# Fitting a helical minibinder to ADP-ribosylation factor-like 5A

This site on the small GTPase ADP-ribosylation factor-like 5A posed a problem of mixed chemistry. A tyrosine, a methionine and a leucine offered nonpolar surface, but they lay among polar side chains that are costly to bury without a partner.

Target sequence: MGIIFTKLWRLFNHQEHKVIIVGLDNAGKTTILYQFSMNEVVHTSPTIGSNVEEIVVNNTHFLMWDIGGQESLRSSWNTYYTNTEFVIVVVDSTDRERISVTREELYRMLAHEDLKKAGLLIFANKQDVKGCLTVAEISQSLQLTSVKDHQWHIQACCALTGEGLCQGLEWMMSRLRVR

Starting binder, 76 residues: QSAEERAEEFADFLAELVDALYEQIDPNNPEGQEIYREAQAIIRAARAGEMSYIEALERLIQLLERLMRIIRREAQ

Modelled complex:
């Protein structure tokens, strides 16, 4: 991930964006967020008493939280859906046991009217680990081909090295609406 | 740029971020003090070649996540 990623990221950040990043604990959400943020001005602030983190990187507002938690927290998440352009879901490709939890939370989120127009980017993280679920297996387990009302893409990655993150950014750039 | 060189740059960035976030918490919080000391030890070990930068990244991310949880608790 080099100079092309940096230029794409800075081009993305010339306009304001709101992006949600979610996944189970230890999926790699934080790693991916800060890989995008490297060499940029970053403001991190927990502005509310919830499990939601707001991280501002130039003109992009990231709202990040763990899914698969307490039901009472879900109502606080709904307040962040308004005007969201992309939902990024990070999946630990080695976590065969909990992929159904991610599927359930994903479809609950996608049913929300405020996310109706959001694009969906799935990072299949930890693809460097031998014996992990393949992208195809993850897509099948999340039933992504059944998602008809959102543009979606699934991307193999390794968050620790940054591998695959440029391709995910390229997909998001290609789905931006002319405004 | 090699994977190891990228990992080194990212680890340095994360160590700086931990320093910045640590400034936002109560300096007397013992968990925060422990996280700060551990993060310093990790980046020193990686720079000295005693730990790989990939291993350092895994540890620094965990410490960063713990630190963010402290910031949330203290803001409540």
């Amino acid at each position: 991930m080099g100079i092309i990623f940096t230029k794409l990221w800075r081009l993305f950040n010339h306009q304001e964006h709101k992006v949600i990043i979610v996944g189970l604990d230890n999926a790699g959400k934080t790693t991916i967020l800060y890989q995008f943020s490297m060499n940029e001005v970053v403001h991190t602030s927990p502005t509310i008493g919830s499990n939601v983190e707001e991280i501002v990187v130039n003109n992009t507002h990231f709202l990040m939280w763990d899914i698969g938690g307490q039901e009472s927290l879900r109502s606080s998440w709904n307040t962040y859906y308004t005007n969201t352009e992309f939902v990024i879901v990070v999946v630990d490709s080695t976590d065969r046991e909990r992929i159904s939890v991610t599927r359930e939370e994903l479809y609950r989120m996608l049913a929300h009217e405020d996310l109706k127009k959001a694009g969906l980017l799935i990072f299949a993280n930890k693809q460097d680990v031998k014996g992990c679920l393949t992208v195809a297996e993850i897509s099948q387990s999340l039933q992504l081909t059944s998602v008809k009302d959102h543009q979606w893409h699934i991307q193999a990655c390794c968050a620790l090295t940054g591998e695959g993150l440029c391709q995910g950014l390229e997909w998001m750039m290609s789905r931006l609406r002319v405004r | 740029q090699s994977a190891e060189e990228r990992a080194e740059e990212f680890a340095d960035f994360l160590a700086e971020l931990v320093d910045a976030l640590y400034e936002q918490i109560d300096p007397n919080n013992p968990e925060g003090q422990e996280i700060y000391r551990e993060a310093q030890a990790i980046i020193r070990a990686a720079r000295a070649g005693e730990m790989s930068y990939i291993e350092a990244l895994e540890r620094l991310i965990q410490l960063l996540e713990r630190l963010m949880r402290i910031i949330r608790r203290e803001a409540q």

All structures and binding outcomes here were computer predictions from a modelled interface, not measurements.

Initially, the binder's helix 1 lay against target Thr31, Tyr34, Gln35, Ser37 and Met38, while helix 3 ran from target Leu160 past Thr30 to Pro46 and Glu53. Each mutant was built from, and compared with, the best design so far, called the parent sequence.

## 1. I61V

Binder Ile61, in helix 3, rested against target Thr30 and Thr31. Shortening it to valine was predicted to improve binding, and the edit was kept. Val61 touched both threonines too, so the contacts did not explain the gain; the smaller branched side chain may have fitted more comfortably.

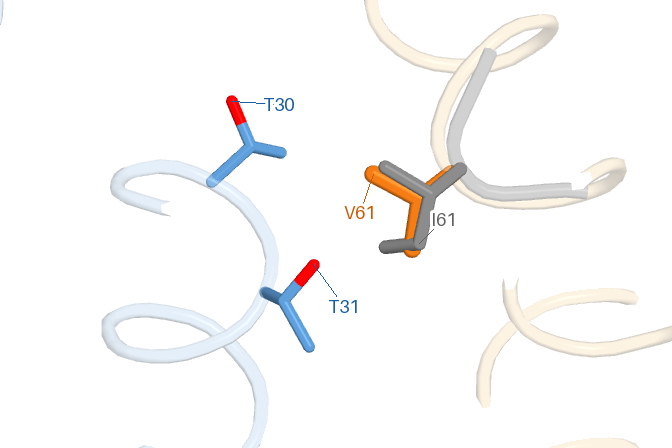
I61V beside target Thr30 and Thr31, with the old side chain gray, the new one orange and target residues blue. Dashes in these pictures mark polar contacts in a single prediction; the discussion ignores those that don't recur across predictions.

## 2. A75G

This edit removed the methyl group of binder Ala75, which met target Pro46 at the end of helix 3. Predicted binding was severely impaired, and the parent sequence stood. Gly75 had no stable contact, binder Ile71 lost target Pro46, and binder Arg72 lost target Asn51. Glycine probably loosened the helix end as well as removing packing surface.

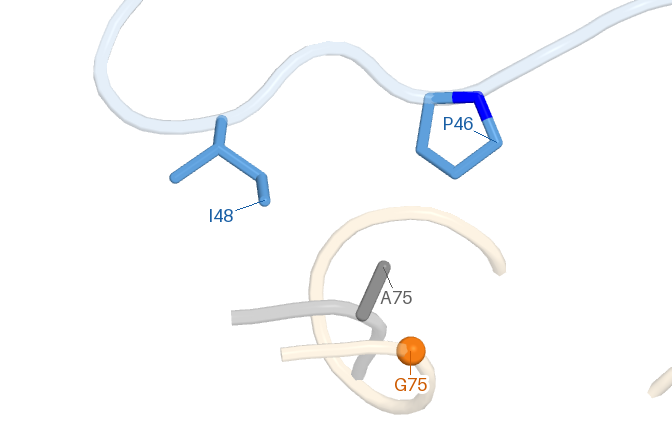
A75G with target Pro46 and Ile48.

## 3. I54L and E65K

In helix 3, binder Ile54 grazed target Leu160 and Thr161, while Glu65 packed against and hydrogen-bonded to target Thr30. Together the edits were predicted to improve binding, and both were carried forward.

Leu54 only brushed Thr161. Lys65 stayed against Thr30, forming a salt bridge with target Asp25 and a hydrogen bond with target Asn26. Binder Leu14 also gained contact with target Tyr34. The charge pairing may have helped, but neither edit was tested alone.

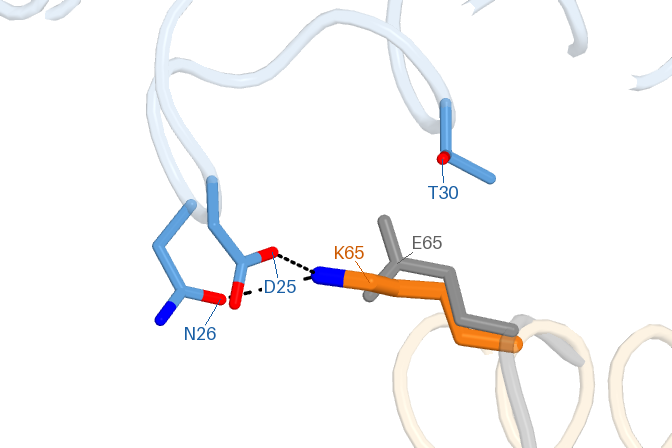
E65K with target Asp25, Asn26 and Thr30.

## 4. E9V and F13L

Binder Glu9 and Phe13, in helix 1, both touched target Met38, and Phe13 also covered Tyr34 and Ser37. The pair was predicted to impair binding greatly and was dropped. The mutant could not be placed reliably on the target. Losing the broad aromatic face was a plausible cause, as was valine's modest helix propensity.

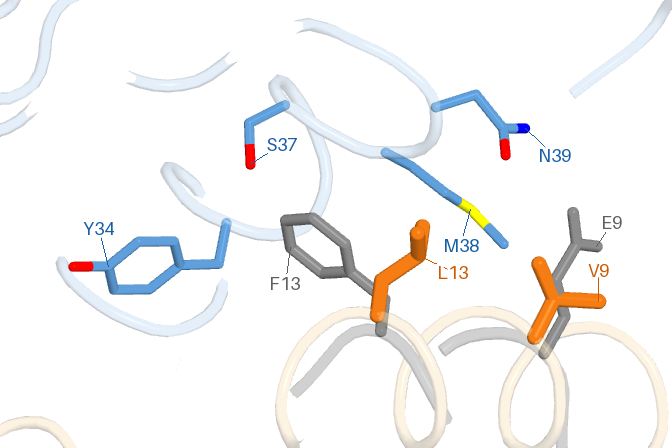
F13L and E9V with target Tyr34, Ser37, Met38 and Asn39.

## 5. R6M and L21T

Within helix 1, binder Arg6 lightly touched target Met1 and Thr161, and Leu21 leaned on target Thr44. These edits sharply impaired predicted binding, so neither was retained. No dependable binding geometry emerged. Threonine may have weakened the helix or its nonpolar packing, though the loss of arginine's charge could also have mattered.

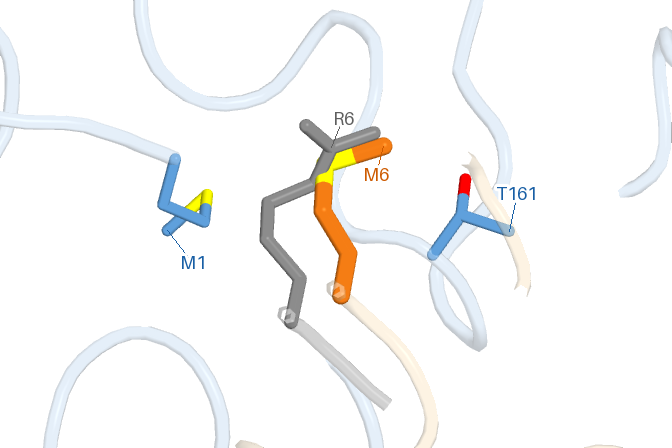
R6M with target Met1 and Thr161.

## 6. F10L and E58F

Binder Phe10, in helix 1, nestled among target Thr31, Tyr34, Gln35 and Met38; Glu58, in helix 3, lay against target Leu160. Binding was predicted to be heavily impaired, leaving the parent sequence unchanged. The mutant's placement was uncertain. Leucine may have underfilled the ring's space, or the new phenylalanine may have crowded Leu160.

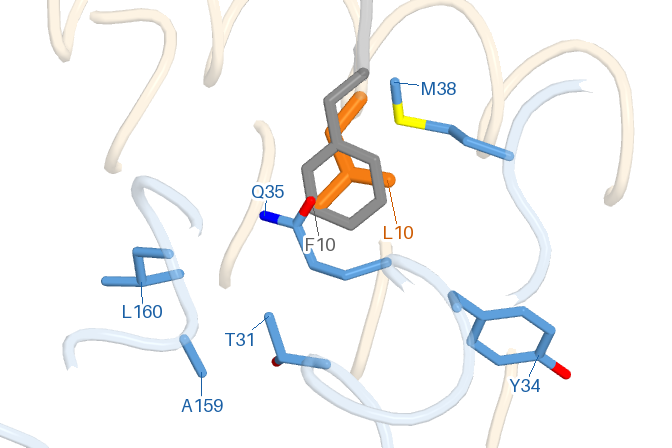
F10L with target Thr31, Tyr34, Gln35, Met38, Ala159 and Leu160.

## 7. V61I, Q62E and M68L

Along helix 3, binder Val61 contacted target Thr30 and Thr31, Gln62 skimmed target Asn26, and Met68 met target Glu53. The combination was predicted to impair binding and was set aside.

Ile61 retained only Thr31, Glu62 had no consistent partner, and Leu68 packed against target Tyr34 and Thr44 instead of Glu53. Binder Lys65 lost its bonds to target Asp25 and Asn26. Reversing the favorable I61V edit probably contributed, but its share could not be separated.

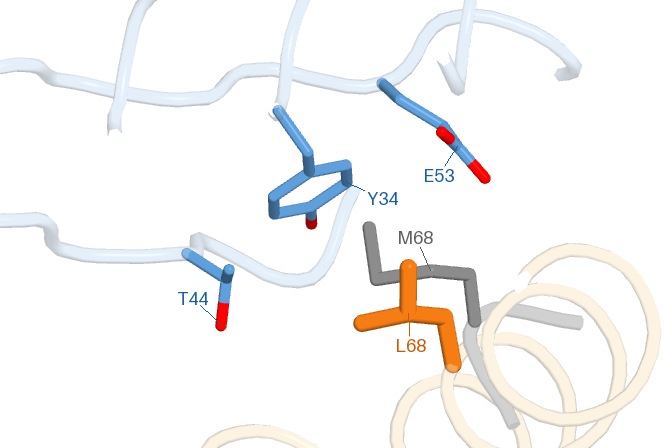
M68L with target Tyr34, Thr44 and Glu53.

## 8. V61F and M68N

Here binder Val61, against target Thr30 and Thr31, became aromatic, and Met68, against target Glu53, became short and polar. A large impairment of binding was predicted, and the mutant was discarded. It adopted no trustworthy pose. Crowding at position 61 would fit the earlier preference for valine over isoleucine, although asparagine could also have destabilized helix 3.

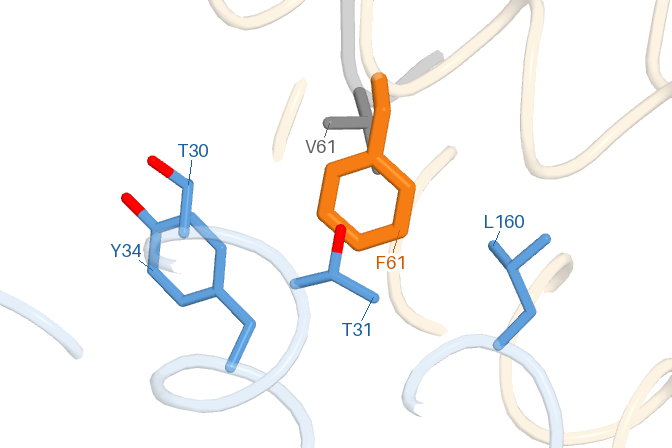
V61F with target Thr30, Thr31, Tyr34 and Leu160.

## 9. E16D, L57N and Q62E

Binder Glu16, in helix 1, had no persistent target contact. In helix 3, Leu57 just reached target Leu160, and Gln62 just reached target Asn26. The three edits improved predicted binding, and this mutant became the parent sequence.

Asp16 still lacked a steady partner, and Asn57 and Glu62 kept the same faint contacts. Elsewhere, binder Leu54 gained packing with target Leu160, and Val61 with target Tyr34. Binder Lys65 lost its bonds to target Asp25 and Asn26, and Ile71 left target Pro46. Helix 3 may have settled toward better nonpolar packing, with no single edit identifiable as the cause.

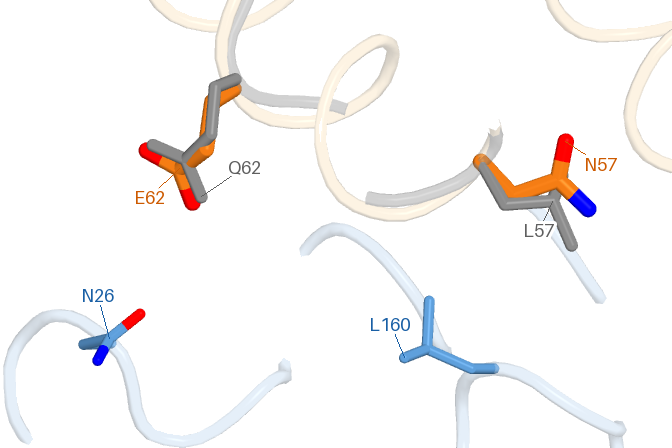
L57N and Q62E with target Asn26 and Leu160.

## 10. L54I

Binder Leu54, now seated against target Leu160 and Thr161, was returned to isoleucine. Predicted binding was essentially unchanged, and the parent sequence kept leucine. Ile54 touched the same residues, suggesting that this target loop accepted either branching pattern.

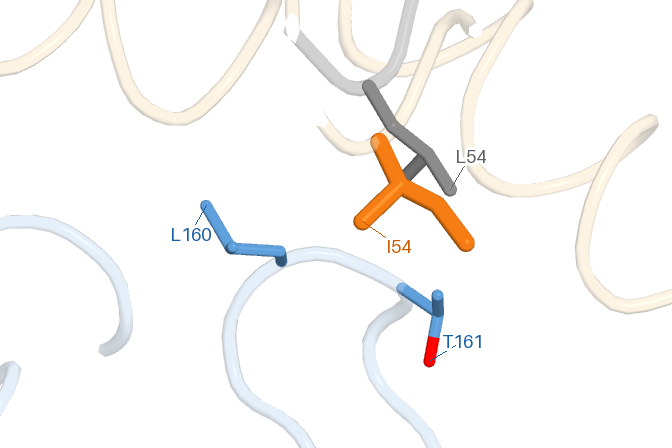
L54I with target Leu160 and Thr161.

## 11. Q1M, R6M and F10M

The binder's terminal Gln1 grazed target Met1 and Gly2, and Arg6 brushed target Met1, Thr161 and Glu163. Binder Phe10 sat against target Thr31, Tyr34, Gln35 and Met38. Methionine at all three positions was predicted to impair binding severely and was not adopted. The complex had no well-defined arrangement. A flexible chain may have substituted poorly for the rigid ring, although R6M had also appeared in mutant 5.

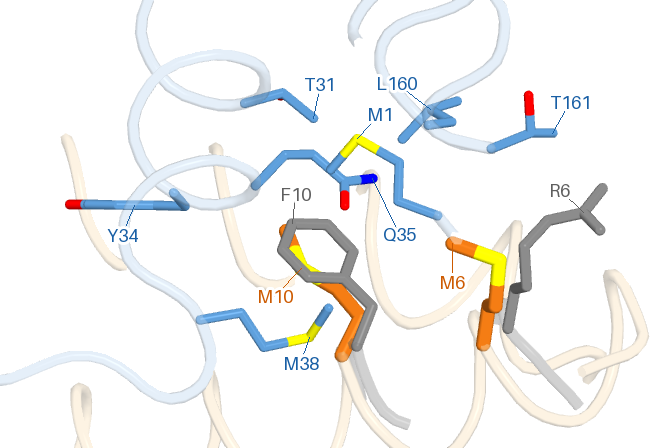
F10M and R6M with target Met1, Thr31, Tyr34, Gln35, Met38, Leu160 and Thr161.

## 12. L14V

Binder Leu14 reached from helix 1 to target Tyr34. Valine there was predicted to impair binding, so leucine stayed. Val14 made no lasting target contact, and binder Val61 also lost Tyr34. Binder Asn57 gained a hydrogen bond to the backbone of target Leu160, which apparently did not compensate. Valine was probably too short to maintain the packing around the tyrosine.

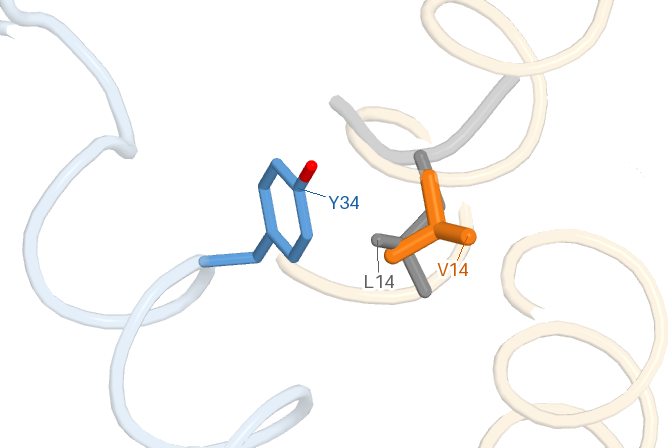
L14V with target Tyr34.

## 13. F10Y, N57D and E62P

Binder Phe10 contacted target Thr31, Tyr34, Gln35 and Met38, while Asn57 and Glu62 lightly touched target Leu160 and Asn26, respectively. Modelled binding was greatly impaired, and the edits were rejected.

The binder took a different pose. Its Tyr10 packed against and hydrogen-bonded to target His14; Asp57 also bonded to His14 and touched target Leu11 and Gln15; Pro62 met target Val178. The added hydroxyl may not have fitted the original site, or proline may have distorted helix 3.

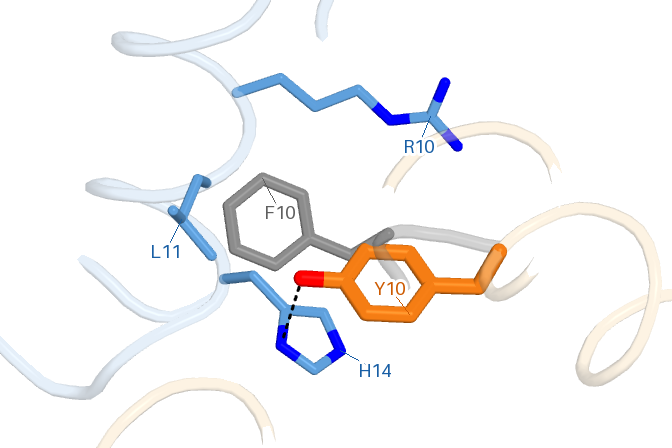
F10Y with target Arg10, Leu11 and His14, the old binder laid onto the new pose.

## 14. F13V, L14F and N57S

Binder Phe13 covered target Tyr34, Ser37 and Met38, Leu14 adjoined the same tyrosine, and Asn57 skimmed target Leu160. The prediction was for strongly impaired binding, and the parent sequence was retained. No reliable placement was found. Moving the ring from position 13 to 14 may have left a gap at one spot and crowded the next, though no edit was isolated.

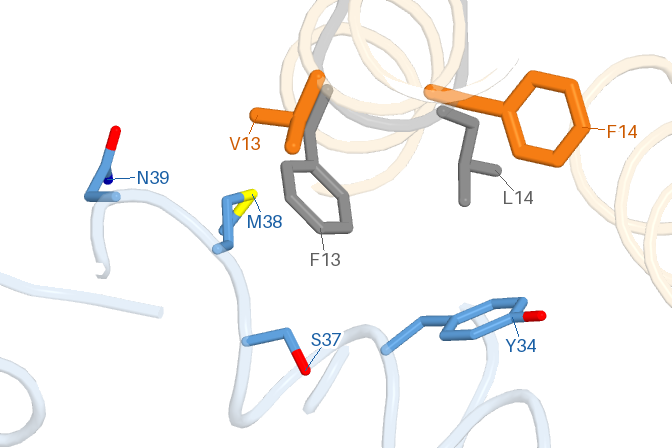
F13V and L14F with target Tyr34, Ser37, Met38 and Asn39, the mutant laid onto the earlier design's pose.

## 15. F10N

Asparagine replaced binder Phe10 amid target Thr31, Tyr34, Gln35 and Met38. This edit alone was predicted to impair binding drastically, and phenylalanine remained. The mutant had no credible bound position. A small polar amide probably could not replace the nonpolar surface that the ring had buried.

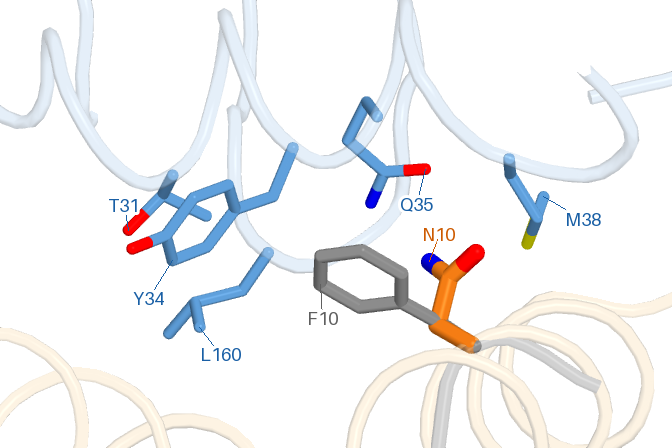
F10N with target Thr31, Tyr34, Gln35, Met38 and Leu160, the mutant laid onto the earlier design's pose.

## The final design and what the target favored

The best design was mutant 9: QSAEERAEEFADFLADLVDALYEQIDPNNPEGQEIYREAQAIIRAARAGEMSYLEANERLVELLKRLMRIIRREAQ

It carried E16D, I54L, L57N, I61V, Q62E and E65K. Its interface was modelled with confidence, and its predicted binding was greatly improved over the start.

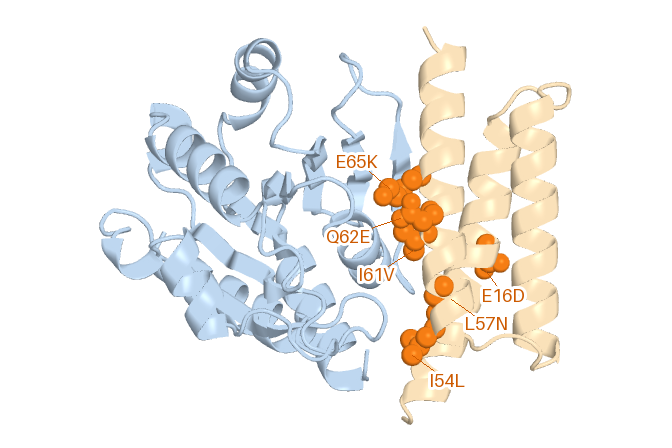
The final complex, with the target pale blue, the binder pale orange and side chains that differ from the start as orange spheres.

The predictions favored a nonpolar cluster around target Tyr34, built from binder Phe10, Phe13, Leu14, Leu17, Val61 and Leu64, with both phenylalanines also covering target Met38. Single edits supported phenylalanine over asparagine at position 10, leucine's reach at 14, and compact valine at 61, beside target Thr30 and Thr31. Support for the ring at 13 came only from combined edits, and Leu17 and Leu64 were never varied.

At the edges, binder position 54 accepted leucine or isoleucine against target Leu160 and Thr161, with binder Glu58 also on Leu160. Binder Lys65 rested on target Thr30, and its salt bridge appeared dispensable.

The predictions disfavored glycine at binder position 75, shortening Leu14, and every mutant that replaced Phe10 or Phe13 or enlarged Val61. New hydrogen bonds did not rescue mutants that lost packing around target Tyr34.